# Designing a minibinder against an IS200-like transposase domain

How can a small helical protein grip a surface that mixes positive charges with greasy side chains? This site, on a bacterial transposase IS200-like domain-containing protein, offers lysines and arginines, exposed aromatic rings and a stretch of accessible backbone. A binder has to make up for the water it displaces from the polar groups while fitting the nonpolar ones.

Target sequence: MIHKNSQKRIIVPNAIYFVTTNTYNKFQYFKNVRITHQLIKDIWYVQRVKSFELFGYKINPDHIHILIQPKVENISECMRSLKTNSSRNINKLIISELEQMSSSNLKARSRDRAFKVDKVFLSIPPFKWQKSYIDHIIRGEQDFIQHLKYLQNQSVKHNLTENKYLYINPNVF

Starting binder, 76 residues: MSLAEAYGDDPVIRDLLDFGVIIRDNGPREEAEAYERYLRRYVETGDEEALERVAAVADRYGLESAAEDAKEELRA

Predicted structure:
């Protein structure tokens, strides 16, 4: 009998996946512009090294949506690579910011900026993704278009100030 | 002197330079070259119309916030 993890991850060769993954405890790491930029860099790095097709993504404060077609490695391998690289690099960023603040707090203007930055980074816990993710296998062209629209409509669901960090591959059809 | 050599210690400008590589690898060559040209013009002269051009390209990748942050960083 299947217990608490009865939902199984289905791996279908050449399938397109719509993936949703949350940050640990839904902490809103991606309200921080520097952390979000690091995540975007890691998405594109992993795209290059895992050779998946990237059709789009939306980064919300505490979760992301990504529309992805694995080509060489399966969806689990692609997502593991993304989570591992982003977690490592985002934590390096957080640590570096905290160390820089402790060593460079002497100038008045730097102090004002450092004080503002210190307060933000002091309240940011070490970065962590939730262990798993939710995926949906795209079932055809209409389903694909519906999920592209879902990415595009994130700002309507939350408000206009949150329509940032949206990518749609210009070559989708 | 390249922009990375001149401004590479500024984390906001470094982000914009790194994004230029992403755009070059994944978009039309002319778009990536325009992005680099406008970024250089903005950083060296403060031309805000050039930054708007950078932002327009960056926005297609979800990166418009990076251009806004560069504007704030360079205003001193």
């Amino acid at each position: 009998m299947i217990h608490k993890n009865s939902q199984k991850r289905i791996i279908v060769p050449n399938a397109i996946y719509f993936v949703t993954t949350n940050t640990y405890n839904k902490f809103q790491y991606f309200k921080n512009v520097r952390i979000t930029h690091q995540l975007i860099k890691d998405i594109w790095y992993v795209q290059r090294v895992k050779s998946f097709e990237l059709f789009g993504y939306k980064i919300n404060p505490d979760h992301i949506h990504i529309l992805i077609q694995p080509k060489v490695e399966n969806i689990s391998e692609c997502m593991r690579s993304l989570k591992t690289n982003s977690s490592r690099n985002i934590n390096k960023l957080i640590i570096s910011e905290l160390e820089q603040m402790s060593s460079s707090n002497l100038k008045a203007r730097s102090r004002d900026r450092a004080f503002k930055v210190d307060k933000v980074f002091l309240s940011i816990p070490p970065f962590k993704w939730q262990k798993s993710y939710i995926d949906h296998i795209i079932r055809g062209e209409q389903d694909f278009i519906q999920h592209l629209k879902y990415l595009q409509n994130q700002s309507v669901k939350h408000n206009l100030t949150e329509n940032k960090y949206l990518y749609i591959n210009p070559n989708v059809f | 002197m390249s922009l990375a050599e001149a401004y590479g210690d500024d984390p906001v400008i470094r982000d914009l330079l790194d994004f230029g590589v992403i755009i070059r690898d994944n978009g039309p060559r002319e778009e990536a070259e325009a992005y680099e040209r406008y970024l250089r013009r903005y950083v060296e002269t403060g031309d805000e119309e050039a930054l708007e051009r950078v932002a327009a390209v960056a926005d297609r990748y979800g990166l418009e916030s990076a251009a806004e942050d560069a504007k704030e960083e360079l205003r001193a």

Nothing here has been made or tested in a laboratory; all structures and binding outcomes are computed.

At the start, the binder's helix 2 lies against a target helix carrying Arg34, His37, Lys41, Trp44 and Arg48. The binder's helix 4, the following loop and helix 5 reach target residues 164 to 167, among others. Each variant is compared with the working design, the best so far, which is initially the starting binder.

## I22A

Q: Is predicted binding to the target worse or better with I22A?

A: Much worse. The binder's Ile22, in helix 2, packs against target Trp44, and with alanine no reliable bound arrangement emerges. A lone methyl group probably covers too little of the indole ring.

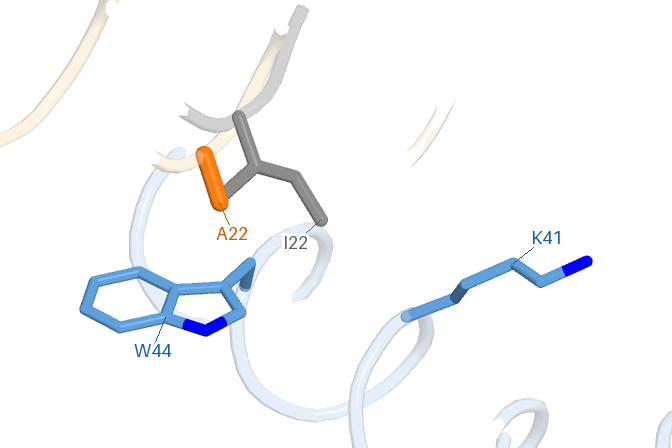
I22A beside target Lys41 and Trp44, with the old side chain gray, the new one orange and target residues blue. These views use one predicted model apiece and draw its polar contacts as dashes; the text follows the consensus of the predictions, so the two can differ.

## P11D

Q: Suppose P11D were present. Would the design be expected to bind more poorly?

A: Yes, far more poorly. Pro11 in the binder's helix 2 rests on target Arg34. Aspartate might seem a natural partner for arginine, yet the variant cannot be placed with confidence. Proline's compact ring or its backbone rigidity may matter more than charge.

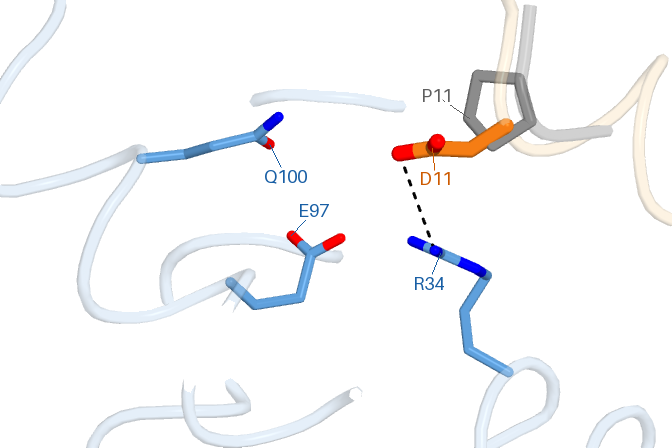
P11D with target Arg34, Glu97 and Gln100.

## F19M

Q: What's the likely effect of F19M?

A: Likely a loss in binding. Phe19, in the binder's helix 2, lies against target His37 and Lys41, whereas methionine keeps only His37. Binder Asp15 also stops packing on Lys41, although binder Ile22 picks up that lysine and binder Ser65 gains a hydrogen bond to target Tyr165. A broad ring seems to fill this space better than a flexible chain.

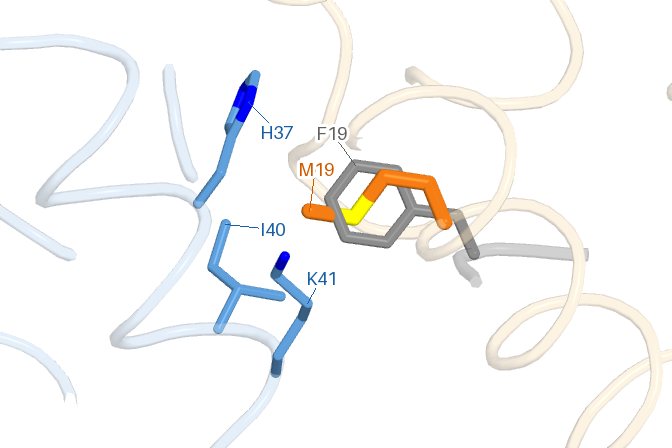
F19M with target His37, Ile40 and Lys41.

## S65G

Q: For S65G, in which direction does predicted binding move?

A: Downward. Ser65, in the binder's helix 5, hydrogen-bonds to target Lys164 and packs on target Tyr165. Glycine makes no lasting contact, and binder Asp15 loses its packing on target Lys41. Removing the hydroxyl and loosening the helix could both contribute.

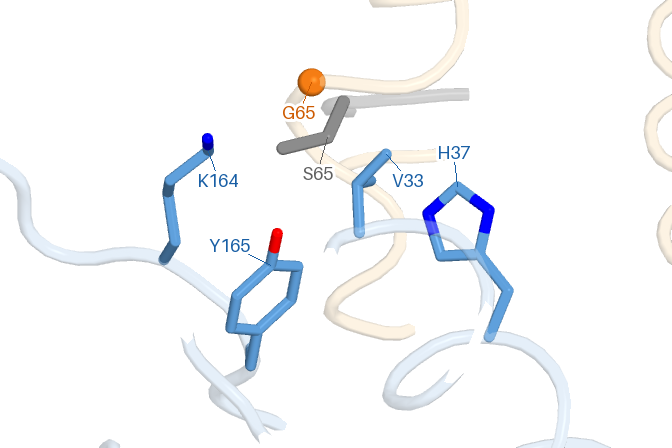
S65G with target Val33, His37, Lys164 and Tyr165.

## L63N

Q: Does L63N make modelled binding worse or better?

A: Worse, by a wide margin. The binder's loop residue Leu63 sits on target Ile40, and asparagine leaves the binding mode uncertain. A shorter, polar amide is presumably a poor partner for a hydrocarbon that offers no hydrogen bonds.

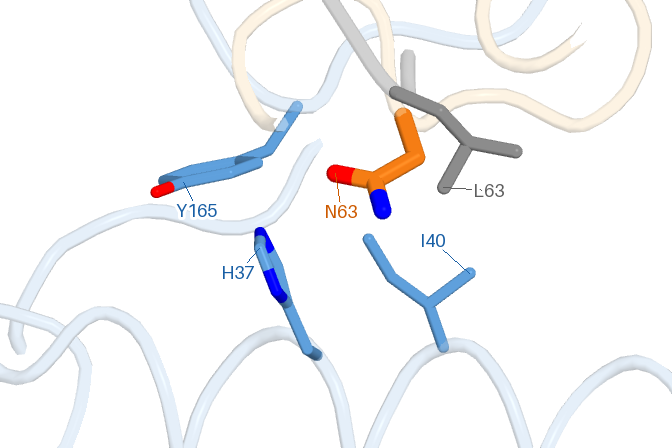
L63N with target His37, Ile40 and Tyr165.

## G62F

Q: Suppose the binder carried G62F. Would its predicted binding be poorer?

A: Yes, much poorer. Gly62, in the binder's loop, makes a backbone-to-backbone hydrogen bond with target Leu166. With phenylalanine, no convincing complex is found. Glycine permits close approach and unusual backbone angles, and a bulky ring may deny both.

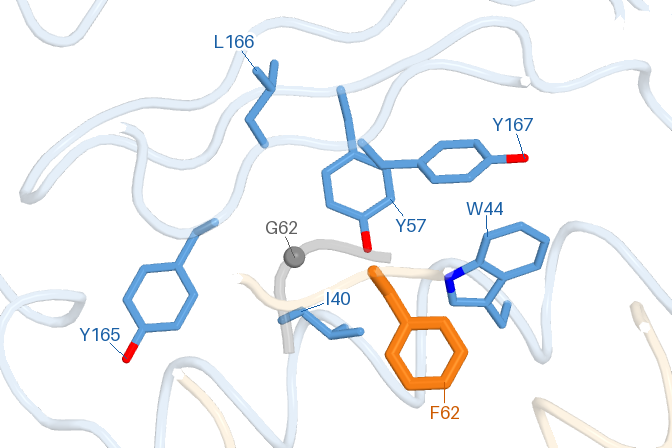
G62F with target Ile40, Trp44, Tyr57, Tyr165, Leu166 and Tyr167.

## N26V

Q: What is N26V likely to do?

A: It likely causes a large loss in binding. Asn26, in the binder's helix 2, packs on target Trp44, and the valine variant has no dependable placement. A flat amide may lie against the ring better than branched valine does, despite being more polar.

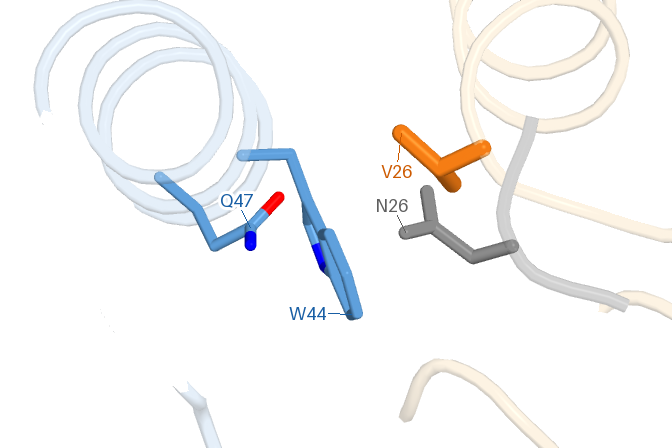
N26V with target Trp44 and Gln47.

## D15H

Q: Which way does computed binding shift with D15H?

A: Sharply downward. The binder's Asp15, in helix 2, hydrogen-bonds to target His37 and both packs against and forms a salt bridge with target Lys41. Histidine gives no trustworthy bound model. It is larger and mostly neutral, so it probably cannot replace the carboxylate.

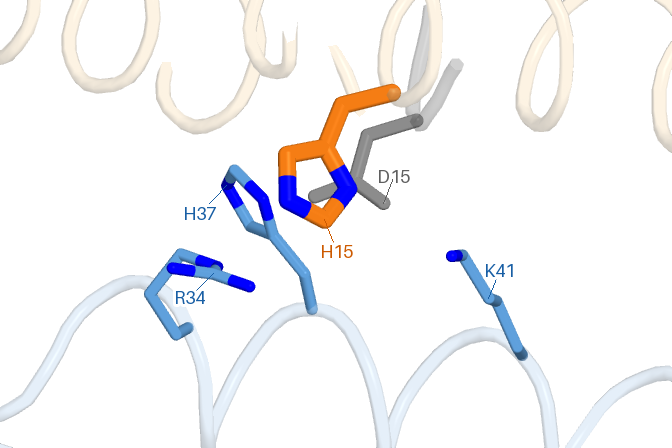
D15H with target Arg34, His37 and Lys41.

## D15S

Q: Is binding predicted to be worse or better with D15S?

A: Far worse. Serine at binder position 15 also leaves the complex unresolved. Since a small polar replacement fares badly too, the common cause is probably loss of the negative charge facing target Lys41. The working design is still the starting binder.

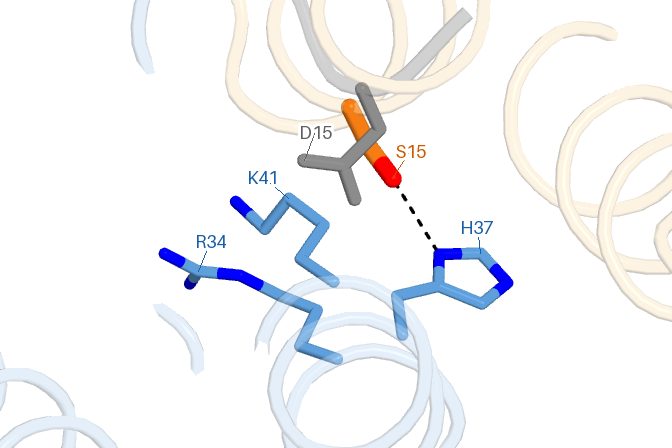
D15S with target Arg34, His37 and Lys41.

## E73R

Q: Suppose E73R were present. Would the design be a poorer binder in the prediction?

A: No, a far better one. Glu73, in the binder's helix 5, forms a salt bridge with target Arg113. Arginine gives that up and packs on target Arg34, despite their like charges. Meanwhile binder Ile22 reaches target Lys41, binder Leu63 reaches target His37, and binder Glu64 hydrogen-bonds to the backbone of target Tyr165, though binder Asp15 stops packing on Lys41.

Arginines can stack their flat guanidinium groups, and the gain may reflect such pairing along with a better seating of the whole binder. E73R is carried into the working design.

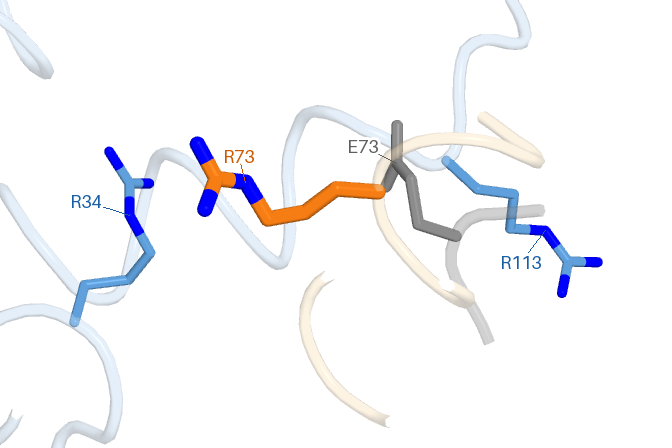
E73R with target Arg34 and Arg113.

## L63G

Q: What's the likely effect of L63G?

A: Likely a heavy loss in binding. Binder Leu63 now covers target His37 and Ile40, while glycine only grazes His37. Binder Phe19 shifts from target Lys41 to Ile40, and binder Asp15 gains a hydrogen bond to His37. Binder Glu64 and Asp69 lose their holds on target Tyr165 and Val33, respectively. The interface appears to rearrange around a gap it cannot fill.

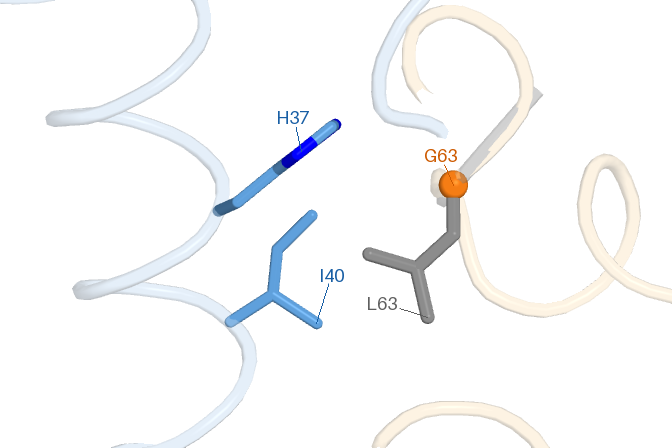
L63G with target His37 and Ile40.

## A66S

Q: For A66S, what is the direction of any predicted shift in binding?

A: Steeply downward. Ala66, in the binder's helix 5, just brushes target His37, and serine forms a hydrogen bond to it. However, binder Leu63 comes off His37, binder Glu64 loses its bond to target Tyr165, and binder Asp69 leaves target Val33. The new bond seems to cost more in surrounding fit than it returns.

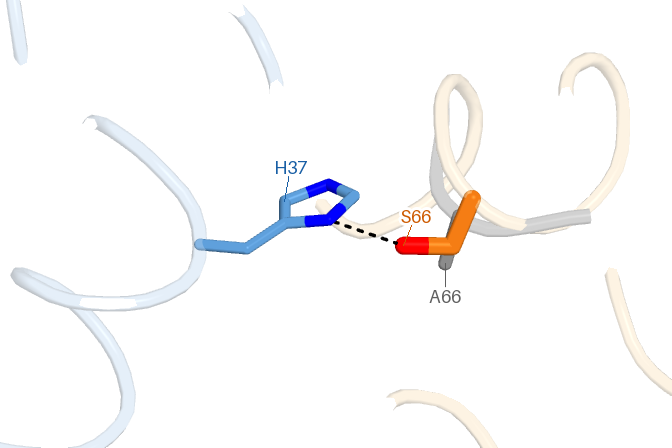
A66S with target His37.

## R73I

Q: Is modelled binding worse or better with R73I?

A: Much worse. Binder Arg73 packs on target Arg34, but isoleucine finds no stable partner. Binder Ser65 gains packing on target Tyr165, while the contacts of binder Leu63 with target His37 and binder Glu64 with Tyr165 disappear. Arginine's advantage therefore seems to come from its reach and flat tip, beyond simply removing glutamate.

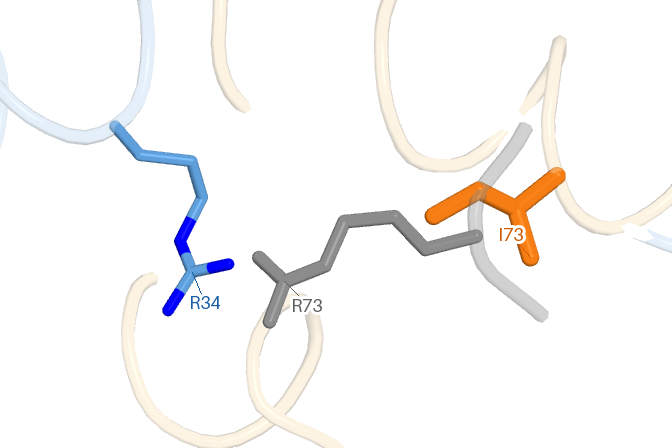
R73I with target Arg34.

## Y42F

Q: Suppose Y42F were introduced. Would the binder be expected to hold the target less well?

A: No, it is predicted to bind better. Position 42 lies in the binder's helix 3, and neither tyrosine nor phenylalanine touches the target consistently, so the contacts do not explain the gain. Dropping the hydroxyl might help the binder's own packing. Y42F joins E73R in the working design.

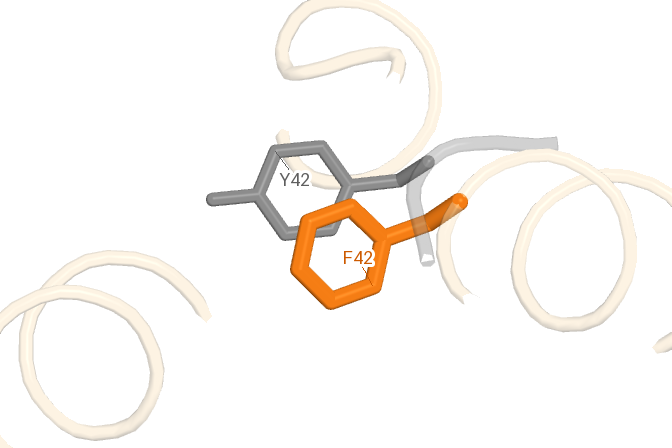
Close-up of Y42F, with no target residue near enough to be drawn.

## E64G

Q: What is the likely result of E64G?

A: Likely a large loss in binding. Glu64, in the binder's loop, packs on target Lys164 and hydrogen-bonds to the backbone of target Tyr165. Glycine keeps neither, and binder Ile22 slips off target Lys41. The glutamate probably fastens this loop to the target.

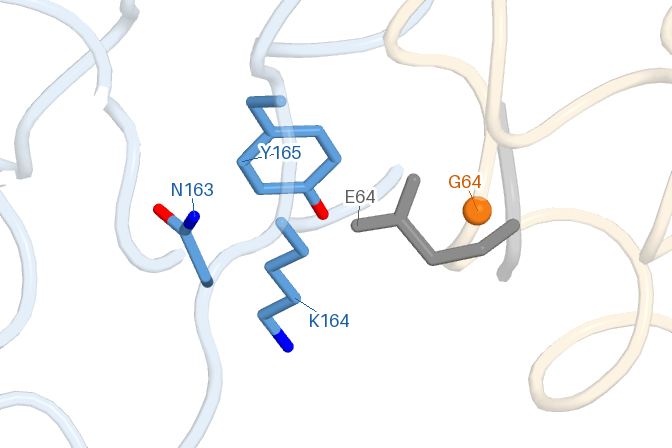
E64G with target Asn163, Lys164 and Tyr165.

## L63V

Q: With L63V, which way does predicted binding go?

A: Far downward. Valine still touches target His37 and Ile40, as leucine does. Yet binder Gly62 loses its backbone bond to target Leu166, and binder Asp69 leaves target Val33. The shorter side chain may reach its partners only by displacing the loop. Together with asparagine and glycine, this suggests that leucine's length and shape matter alongside its nonpolar character.

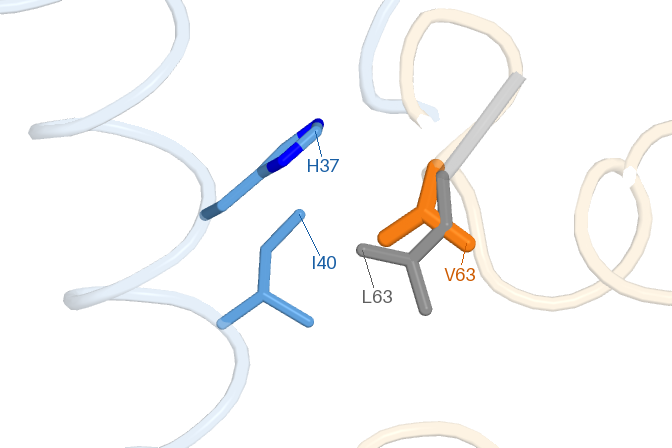
L63V with target His37 and Ile40.

## I22Y

Q: Is computed binding worse or better with I22Y?

A: Far worse. Binder Ile22 now packs on target Lys41 and Trp44, and tyrosine yields no credible docked structure. With alanine apparently too small and tyrosine probably too bulky, the space seems suited to a medium-sized aliphatic group.

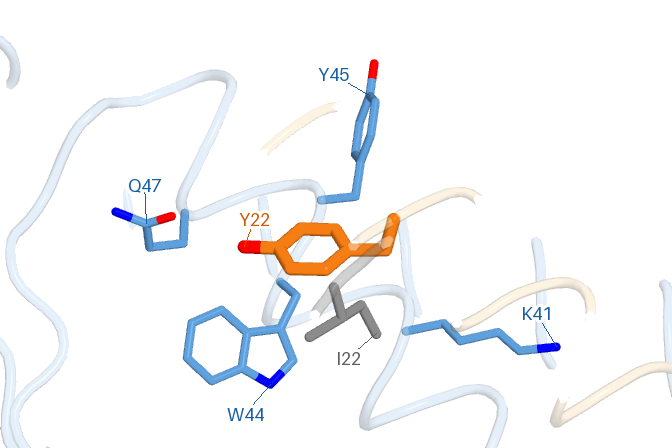
I22Y with target Lys41, Trp44, Tyr45 and Gln47.

## E64R

Q: Suppose E64R were present. Would predicted binding be poorer?

A: Yes, poorer. Arginine loses binder Glu64's contacts with target Lys164 and Tyr165. Binder Asp15 and Ser65 gain hydrogen bonds to target His37, but binder Leu63 leaves His37, Ser65 releases Lys164, and binder Arg73 stops packing on target Arg34. Glycine's setback is larger, so charge repulsion is unlikely to be the main explanation. Both replacements lack the carboxylate that can accept a backbone hydrogen bond.

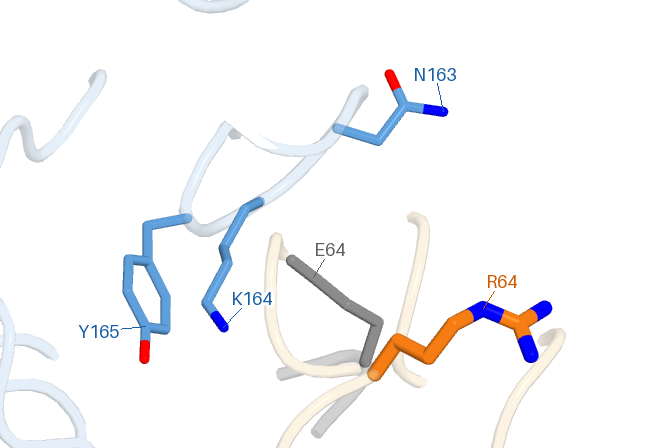
E64R with target Asn163, Lys164 and Tyr165.

## The resulting design

The best design overall carries E73R and Y42F. It is predicted to bind far better than the starting binder, and its interface is modelled with confidence.

Final sequence: MSLAEAYGDDPVIRDLLDFGVIIRDNGPREEAEAYERYLRRFVETGDEEALERVAAVADRYGLESAAEDAKERLRA

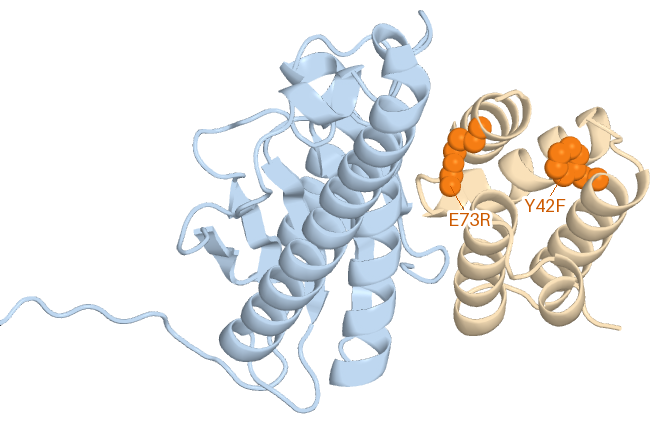
The whole final complex, with the target pale blue, the binder pale orange and side chains that differ from the start as orange spheres.

## What this target wants

Along the binder's helix 2, the predictions favor acidic residues facing positive charges: Asp15 and Asp18 at target Lys41, and Asp25 at target Arg48, though only Asp15 is varied here. They also favor closely fitted packing, with aromatic Phe19 on target His37 and Lys41, medium-sized Ile22 on Lys41 and Trp44, and the amide of Asn26 on Trp44. Proline is preferred to aspartate at binder position 11.

In helix 4, the binder's untested Arg60 and Tyr61 pack on target Tyr167, with Tyr61 also meeting target Trp44 and Tyr57. The following stretch is predicted to need Gly62 for the backbone bond to target Leu166, a full-length Leu63 on target His37 and Ile40, a carboxylate at 64 for the backbone of target Tyr165, and Ser65's hydroxyl for target Lys164. Further along helix 5, binder Asp69 rests on target Val33, and arginine is favored at 73 against target Arg34. Away from the interface, phenylalanine is favored over tyrosine at binder position 42.

The predictions argue against resizing the nonpolar contacts, crowding position 62, removing the acids at 15 and 64, or adding a hydroxyl at 66. They favor judging a charge pair or hydrogen bond by how well the rest of the interface fits around it.